# Substitutions in a nanobody against an HNH nuclease domain-containing protein

The surface that this nanobody covered on its target, an HNH nuclease domain-containing protein, had two adjoining parts. On one side, a short strand and its neighbouring loops offered backbone groups for hydrogen bonding. On the other, helices and a proline-containing loop formed a largely nonpolar patch with a glutamate at its edge. All structures and changes in binding described here were computed, not measured.

Target sequence, possibly one domain of the protein: MKYTRRDEILSRIEPRCLVEYRGFILDGKPSPCHIWTGSDSGTGRGGGYGRMSLNGHTVAVHLVVFTHYYGYIPGNKQVDHLCNQRACCNPAHLELVSHKENQKRRDKRRN

Starting nanobody sequence: QVQLQESGGGLEQAGDSLRLSCAASGLTSSLKASGWFRQAPGKEREFVAYITTSNDSTYYTNSVKGRFTISRDNAKNTVYLQMNSLKPEDTAVYYCARARSSFLAADEEYYDYWGQGTQVTVSS

Folding the sequences together gives this model.
């Protein structure tokens, strides 16, 4: 069996995700979350993001999936969850935003 | 190299049940999702359900949720669609398909292999 880097990365993530519809509508259609069930960043402020080991480093799972589909993340940017589910790694539910815009969106959602 | 064959279609009455089967041959170990799609006369093909091969997570389009169940038998390399409480609007050609990734598996664009389809007709 031949692996590409794309196949190898996804094969480590997919078994740890459960597909759950959590109400998100994408382009007018229901779109399910892919919820990571492995290790996470805890329950505090900024917690709840999936974590995995990649090349000896602990990394956020949704960022691994994002870079697999969309490429690198510039240093002044963050990846936001359109679905508001921190453990979701469905690439269709991820977008690149500025840090300031991401914070504004989080504050607005809580209000 | 992967070949899929649907079976089990037919003519049913509203309220009846029917089970479709999709047998796969060839090397399927790299395929991570199995899906069912359907195309009614004069309409675009639409997503029905998928199941992931790694942990059997399932997802259904709203119009079939609670009535249809997707399942699989790994030993037989076969995927099933159990269709209960059939309605005339379920009339369509049903296609099974397999994808290399479970992400985006509700979108037919991400499926690599397709069966030829089996007709399901539901009369009132």
């Amino acid at each position: 069996m031949k692996y590409t880097r794309r196949d190898e990365i996804l094969s480590r993530i997919e078994p740890r995700c459960l597909v759950e519809y959590r109400g998100f509508i994408l382009d007018g259609k229901p779109s399910p979350c892919h919820i990571w069930t492995g290790s996470d960043s805890g329950t505090g402020r900024g917690g709840g993001y999936g974590r995995m080991s990649l090349n000896g480093h602990t990394v956020a799972v949704h960022l691994v999936v994002f870079t697999h589909y969309y490429g690198y993340i510039p240093g002044n940017k963050q990846v936001d969850h359109l679905c508001n589910q921190r453990a979701c790694c469905n690439p269709a539910h991820l977008e690149l935003v500025s840090h300031k815009e991401n914070q504004k969106r989080r504050d607005k959602r809580r209000n | 190299q992967v070949q899929l064959q649907e079976s089990g279609g037919g003519l049913e009455q509203a309220g009846d049940s029917l089970r479709l089967s999709c047998a796969a041959s060839g090397l399927t170990s790299s395929l991570k999702a199995s899906g069912w799609f359907r195309q009614a006369p004069g309409k675009e093909r639409e997503f029905v359900a998928y199941i992931t091969t790694s942990n059997d997570s399932t997802y259904y389009t709203n119009s079939v949720k609670g009535r249809f169940t997707i399942s699989r038998d790994n030993a037989k390399n076969t995927v099933y669609l159990q269709m209960n409480s059939l309605k005339p609007e379920d009339t369509a050609v049903y296609y099974c398909a397999r994808a290399r990734s479970s992400f985006l598996a509700a979108d037919e664009e991400y499926y690599d292999y397709w069966g030829q389809g089996t007709q399901v007709t539901v009369s009132s």

Residues are numbered sequentially along each chain, not by an antibody scheme. Of the nanobody's binding loops, CDR2 lay along the target strand around V19, CDR3 covered the patch around target Y69 and P91, and both CDR1 and CDR3 reached target E14. Each mutant was made from the best design so far and compared with it.

## Y59I

In CDR2, Y59 rested against target V19, Y21 and P32 and hydrogen-bonded to the backbone of P30. With isoleucine in its place, the nanobody was predicted to bind more weakly than the starting design. No reliable model of the new contacts emerged. Isoleucine has neither a hydroxyl nor a broad ring, so it probably could not combine polar and nonpolar contacts as tyrosine did. Y59 was kept.

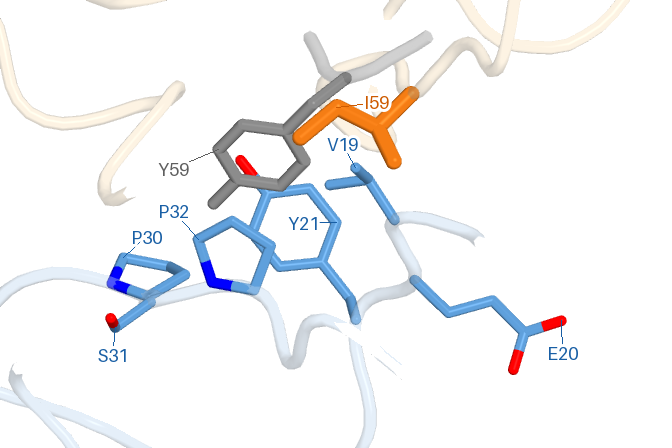
Y59I near target V19, Y21, P30 and P32, with the old side chain in gray, the new one in orange and target residues in blue. The close-ups each come from a single predicted structure, whose polar contacts are dashed; only those that persist from model to model count as bonds in the text.

## N55I

N55, also in CDR2, formed hydrogen bonds to the backbone of target P15 and C17. Predicted binding was weaker with isoleucine, and the substitution was dropped. The mutant's placement on the target was uncertain, but a hydrocarbon side chain would presumably leave those backbone groups without a partner.

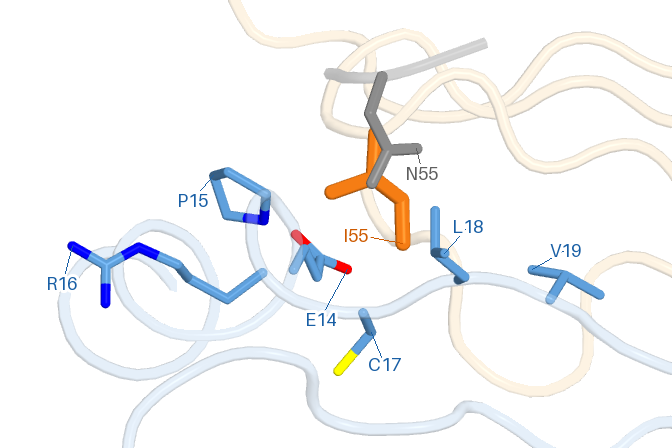
N55I laid onto the earlier design's pose, beside target residues E14 to V19.

## S57L

CDR2 residue S57 lay against target V19 and hydrogen-bonded to its backbone. The leucine mutant was predicted to bind more weakly, so serine stayed. Its contacts could not be assigned with confidence. A small polar residue can sit very close to a strand, and the bulkier leucine may have prevented that approach.

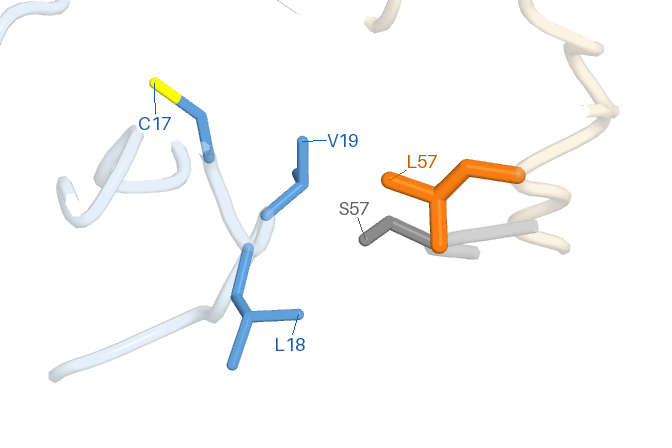
S57L beside target C17, L18 and V19.

## D107V

D107 in CDR3 had no lasting contact with the target. Changing it to valine weakened predicted binding, and aspartate was retained. The mutant gave no dependable bound structure, and the contacts did not explain the result. An effect on the shape of CDR3 was one possibility.

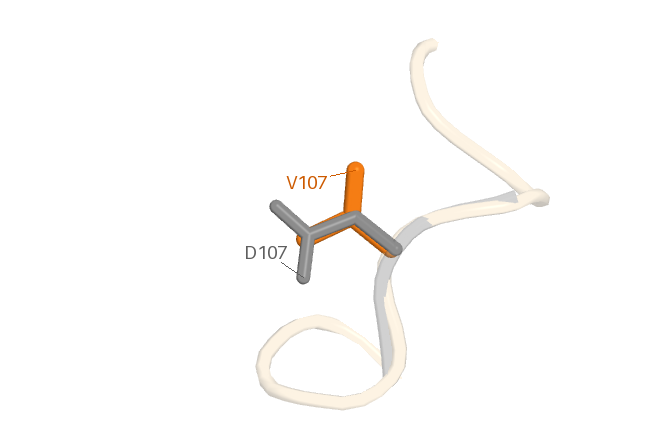
D107V laid onto the earlier design's pose, with no target residue near enough to be drawn.

## Y50H

Y50 of CDR2 touched target V19 and shared a hydrogen bond with target H34. Histidine here gave weaker predicted binding and was not carried forward. The modelled complex was too uncertain to show new contacts. Although histidine is also aromatic and can form hydrogen bonds, it is shorter and more polar, and may have been unable to reach H34 while covering V19.

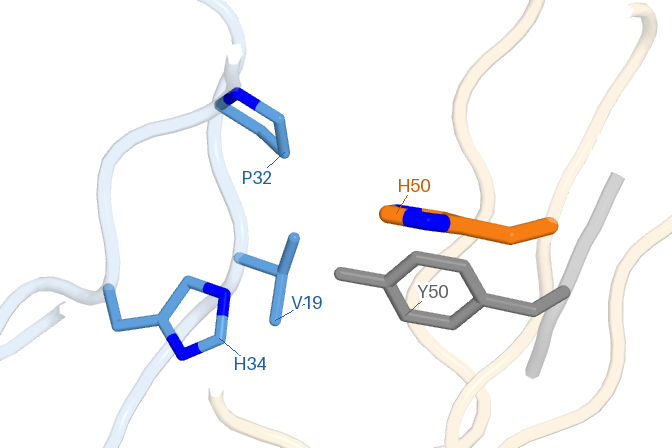
Y50H with target V19, P32 and H34.

## S102N

In CDR3, S102 hydrogen-bonded to target E14 through both its backbone and its side chain. The asparagine mutant was predicted to bind more weakly, leaving the starting design as the best so far. No trustworthy arrangement of this mutant was obtained. Serine holds its hydroxyl close to the backbone, where both groups can meet the same carboxylate, and the longer amide probably fitted that geometry less well.

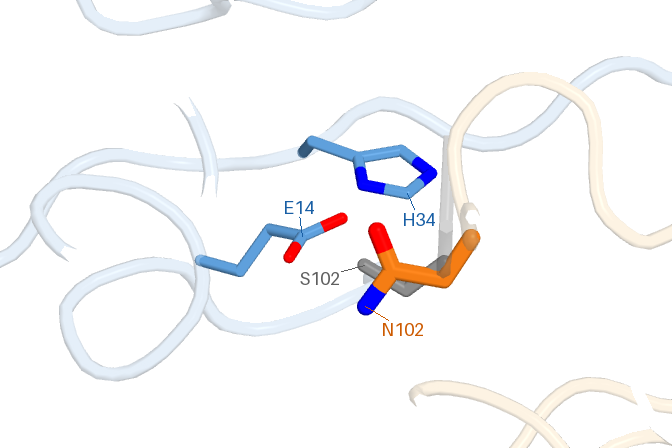
S102N superimposed on the earlier design's pose, near target E14 and H34.

## K32R

K32 in CDR1 leaned against target E14. With arginine at this position, the nanobody was predicted to bind more tightly, and K32R became the best design so far.

R32 kept the contact with E14 and also reached target S11, about a turn away on the same helix. Elsewhere, nanobody L104 gained a contact with target Y69, while nanobody Y59 lost its contact with target V19. Arginine preserves the positive charge but carries it on a longer side chain with a broad, flat end, which likely covered more of the helix while remaining well matched to the glutamate.

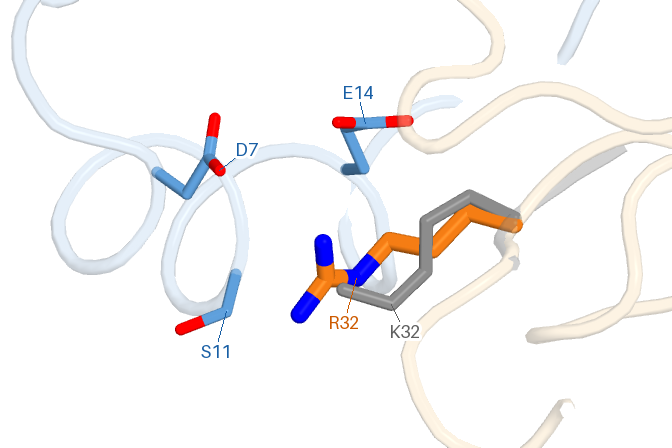
K32R beside target D7, S11 and E14.

## F103I

In the K32R design, F103 of CDR3 was surrounded by target L10, I13, E14, H34, V65, Y69, C89, N90 and P91. Predicted binding was far weaker with isoleucine, and the mutant was set aside. It could not be placed reliably on the target. Because isoleucine is also hydrophobic, the loss suggested that this pocket needed the size or flat shape of the ring as well as a nonpolar surface.

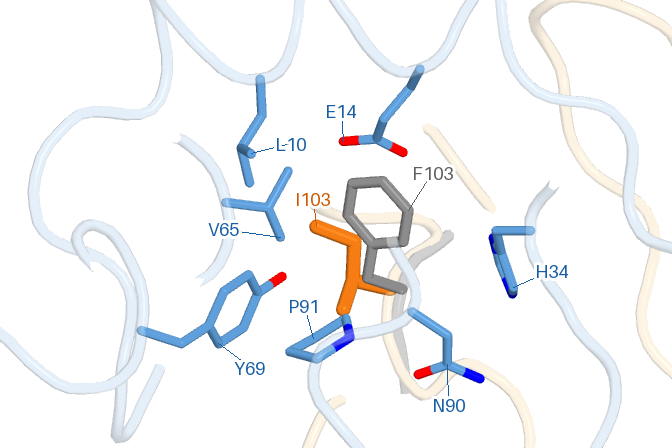
F103I laid onto the earlier design's pose, among target L10, E14, H34, V65, Y69 and P91.

## F103E

Glutamate was next substituted for the same ring, whose neighbours included target L10, V65 and E14. This mutant was predicted to bind far more weakly than the K32R design and was discarded. Its contacts remained undefined. Burying a carboxylate in a mostly nonpolar pocket is costly, and repulsion from target E14 may have added to the loss of the ring's packing.

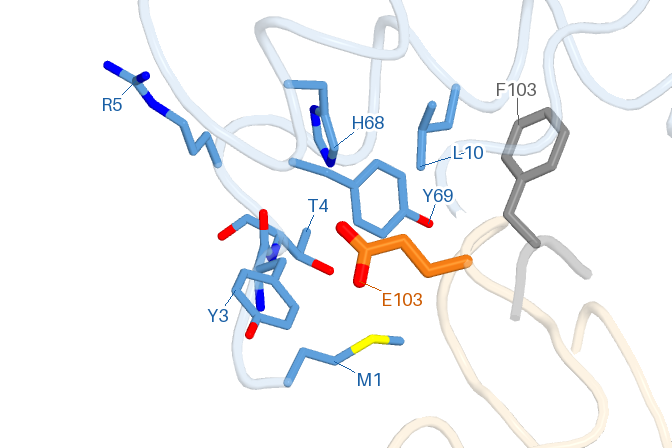
F103E laid onto the earlier design's pose, with target M1, Y3, T4, R5, L10, H68 and Y69.

## F103N

F103N put a neutral amide where the ring had sat between the target's helices and its C89 to P91 loop. Predicted binding became far weaker, so phenylalanine remained. No convincing complex was modelled. Since asparagine is uncharged, a large loss evidently did not require repulsion, and a small polar group was probably a poor filling for the pocket.

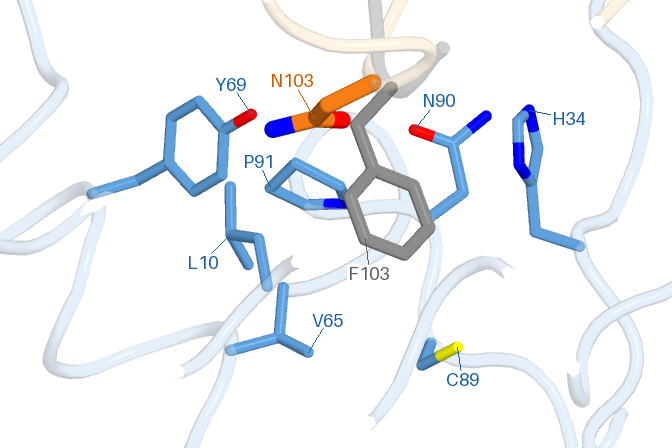
F103N superimposed on the earlier design's pose, among target L10, H34, V65, Y69 and C89 to P91.

## N55F

In the K32R design, nanobody N55 hydrogen-bonded to the backbone of target C17. The phenylalanine mutant was predicted to bind far more weakly and was not kept. Where it would sit was unclear. Like isoleucine, phenylalanine cannot replace the amide's hydrogen bonding, and its ring may also have crowded the target backbone.

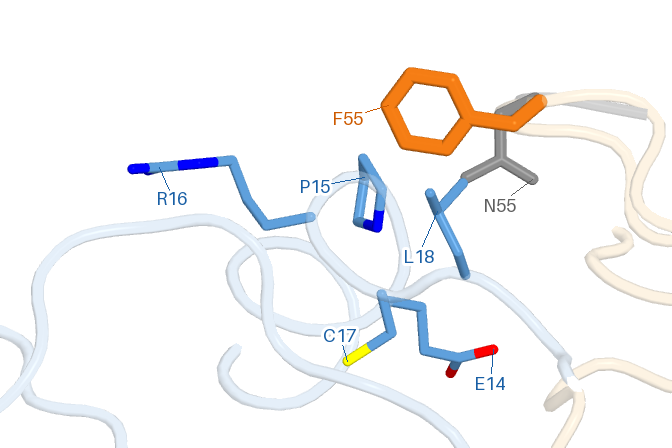
N55F laid onto the earlier design's pose, beside target residues E14 to L18.

## D112Q

D112, near the end of CDR3, made no consistent contact with the target. Predicted binding was far weaker with glutamine, and D112 was retained. There was no reliable model of the mutant complex, and direct contacts offered no explanation. The aspartate may have helped to hold CDR3 in shape.

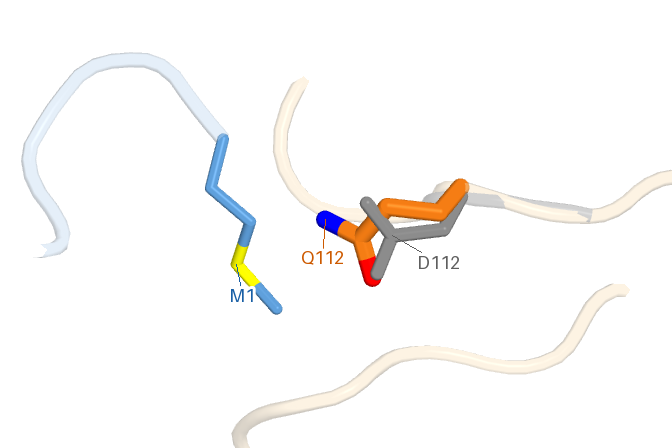
D112Q laid onto the earlier design's pose, with target M1.

## N55D

N55D replaced the CDR2 amide that bonded to the backbone of target C17 with a carboxylate of almost the same size. The mutant was predicted to bind far more weakly than the K32R design, which remained the best so far. Its new contacts were uncertain. Aspartate, isoleucine and phenylalanine differ widely, but none normally has a side chain that donates a hydrogen bond. The simplest inference was that N55 served as a donor to backbone carbonyl oxygen on the target.

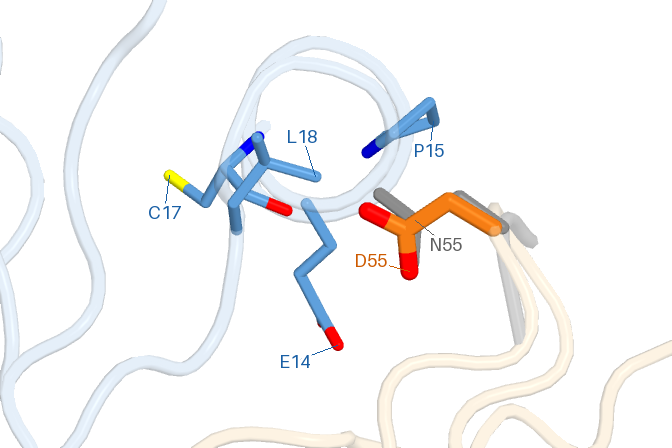
N55D superimposed on the earlier design's pose, near target E14, P15, C17 and L18.

## F103A

F103A reduced to a methyl group the CDR3 side chain that had nestled against target H34, V65, Y69 and their neighbours. Predicted binding was far weaker, and the substitution was not adopted. The mutant had no well-defined position on the target. Alanine adds neither charge nor polarity, so the result pointed to loss of the ring itself as the likely cost common to all the F103 mutants.

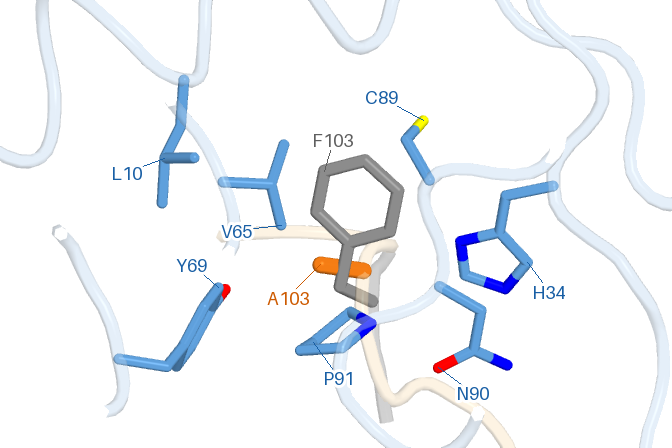
F103A among target L10, H34, V65, Y69 and C89 to P91.

## L104F

L104, the next residue in CDR3, lay against target Y69, P91 and A92. Phenylalanine here made predicted binding stronger, and K32R/L104F became the best design so far.

F104 touched the same target residues, and nanobody R100 gained a contact with target Y3. Aromatic rings pack well against proline and tyrosine, so the larger, flatter side chain probably covered this patch more fully. The new R100 contact may also have contributed.

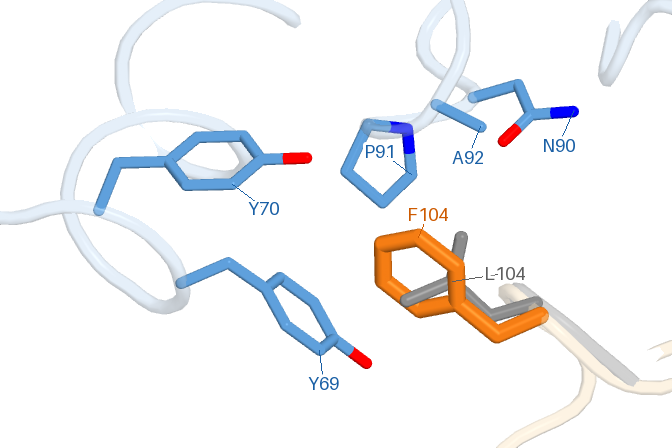
L104F beside target Y69, Y70, N90, P91 and A92.

## S54G

S54 in CDR2 rested on target P15. The glycine mutant was predicted to bind more tightly than K32R/L104F, and the substitution was kept.

G54 only grazed P15, and the contact between nanobody R100 and target Y3 disappeared, so the contacts did not account for the gain. Glycine allows backbone angles that are unfavourable for other residues, and it may have eased the turn that presented nanobody N55 to the target.

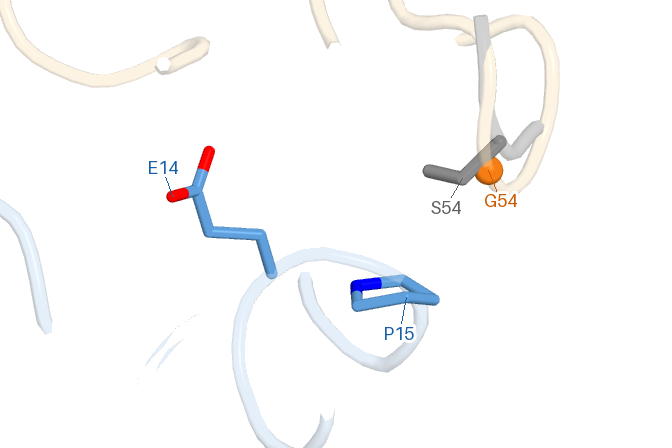
S54G beside target E14 and P15.

## K32R/S54G/L104F

The best design overall carried K32R/S54G/L104F. It was predicted to bind far more tightly than the starting design, although its interface was modelled with only moderate confidence. In that model, nanobody R32 formed a salt bridge with target E14, and nanobody N55 bonded to the backbone of both P15 and C17.

Final nanobody sequence: QVQLQESGGGLEQAGDSLRLSCAASGLTSSLRASGWFRQAPGKEREFVAYITTGNDSTYYTNSVKGRFTISRDNAKNTVYLQMNSLKPEDTAVYYCARARSSFFAADEEYYDYWGQGTQVTVSS

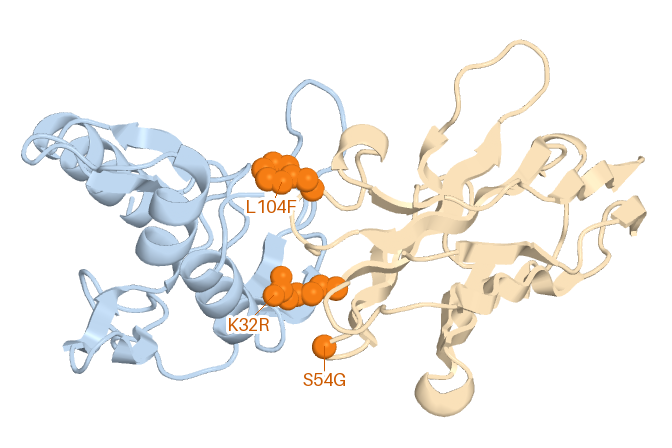
The whole final complex, with the target in pale blue, the nanobody in pale orange and the side chains changed by K32R/S54G/L104F as orange spheres.

## What this target wants from a binder

On the nonpolar patch, the predictions favoured adjacent aromatic residues in CDR3: F103 in the pocket lined by target H34, V65, Y69 and C89 to P91, and F104 over target Y69, P91 and A92. Around target E14, they favoured arginine over lysine at nanobody position 32 and a compact serine at 102. Nanobody S101 also bonded to target E14 and Y69, but was never varied.

Along the target strand and its loops, the predictions favoured a CDR2 with a hydrogen-bond-donating amide at 55, a small polar residue at 57, and tyrosines at 50 and 59 that both packed and hydrogen-bonded. Glycine was preferred to serine at 54.

The predictions argued against smaller, polar or charged residues at nanobody position 103, and against trading the hydrogen-bonding side chains of CDR2 for hydrocarbon ones. They also disfavoured D107V and D112Q, so a CDR3 residue should not be assumed free to change merely because it lacks a steady contact with the target.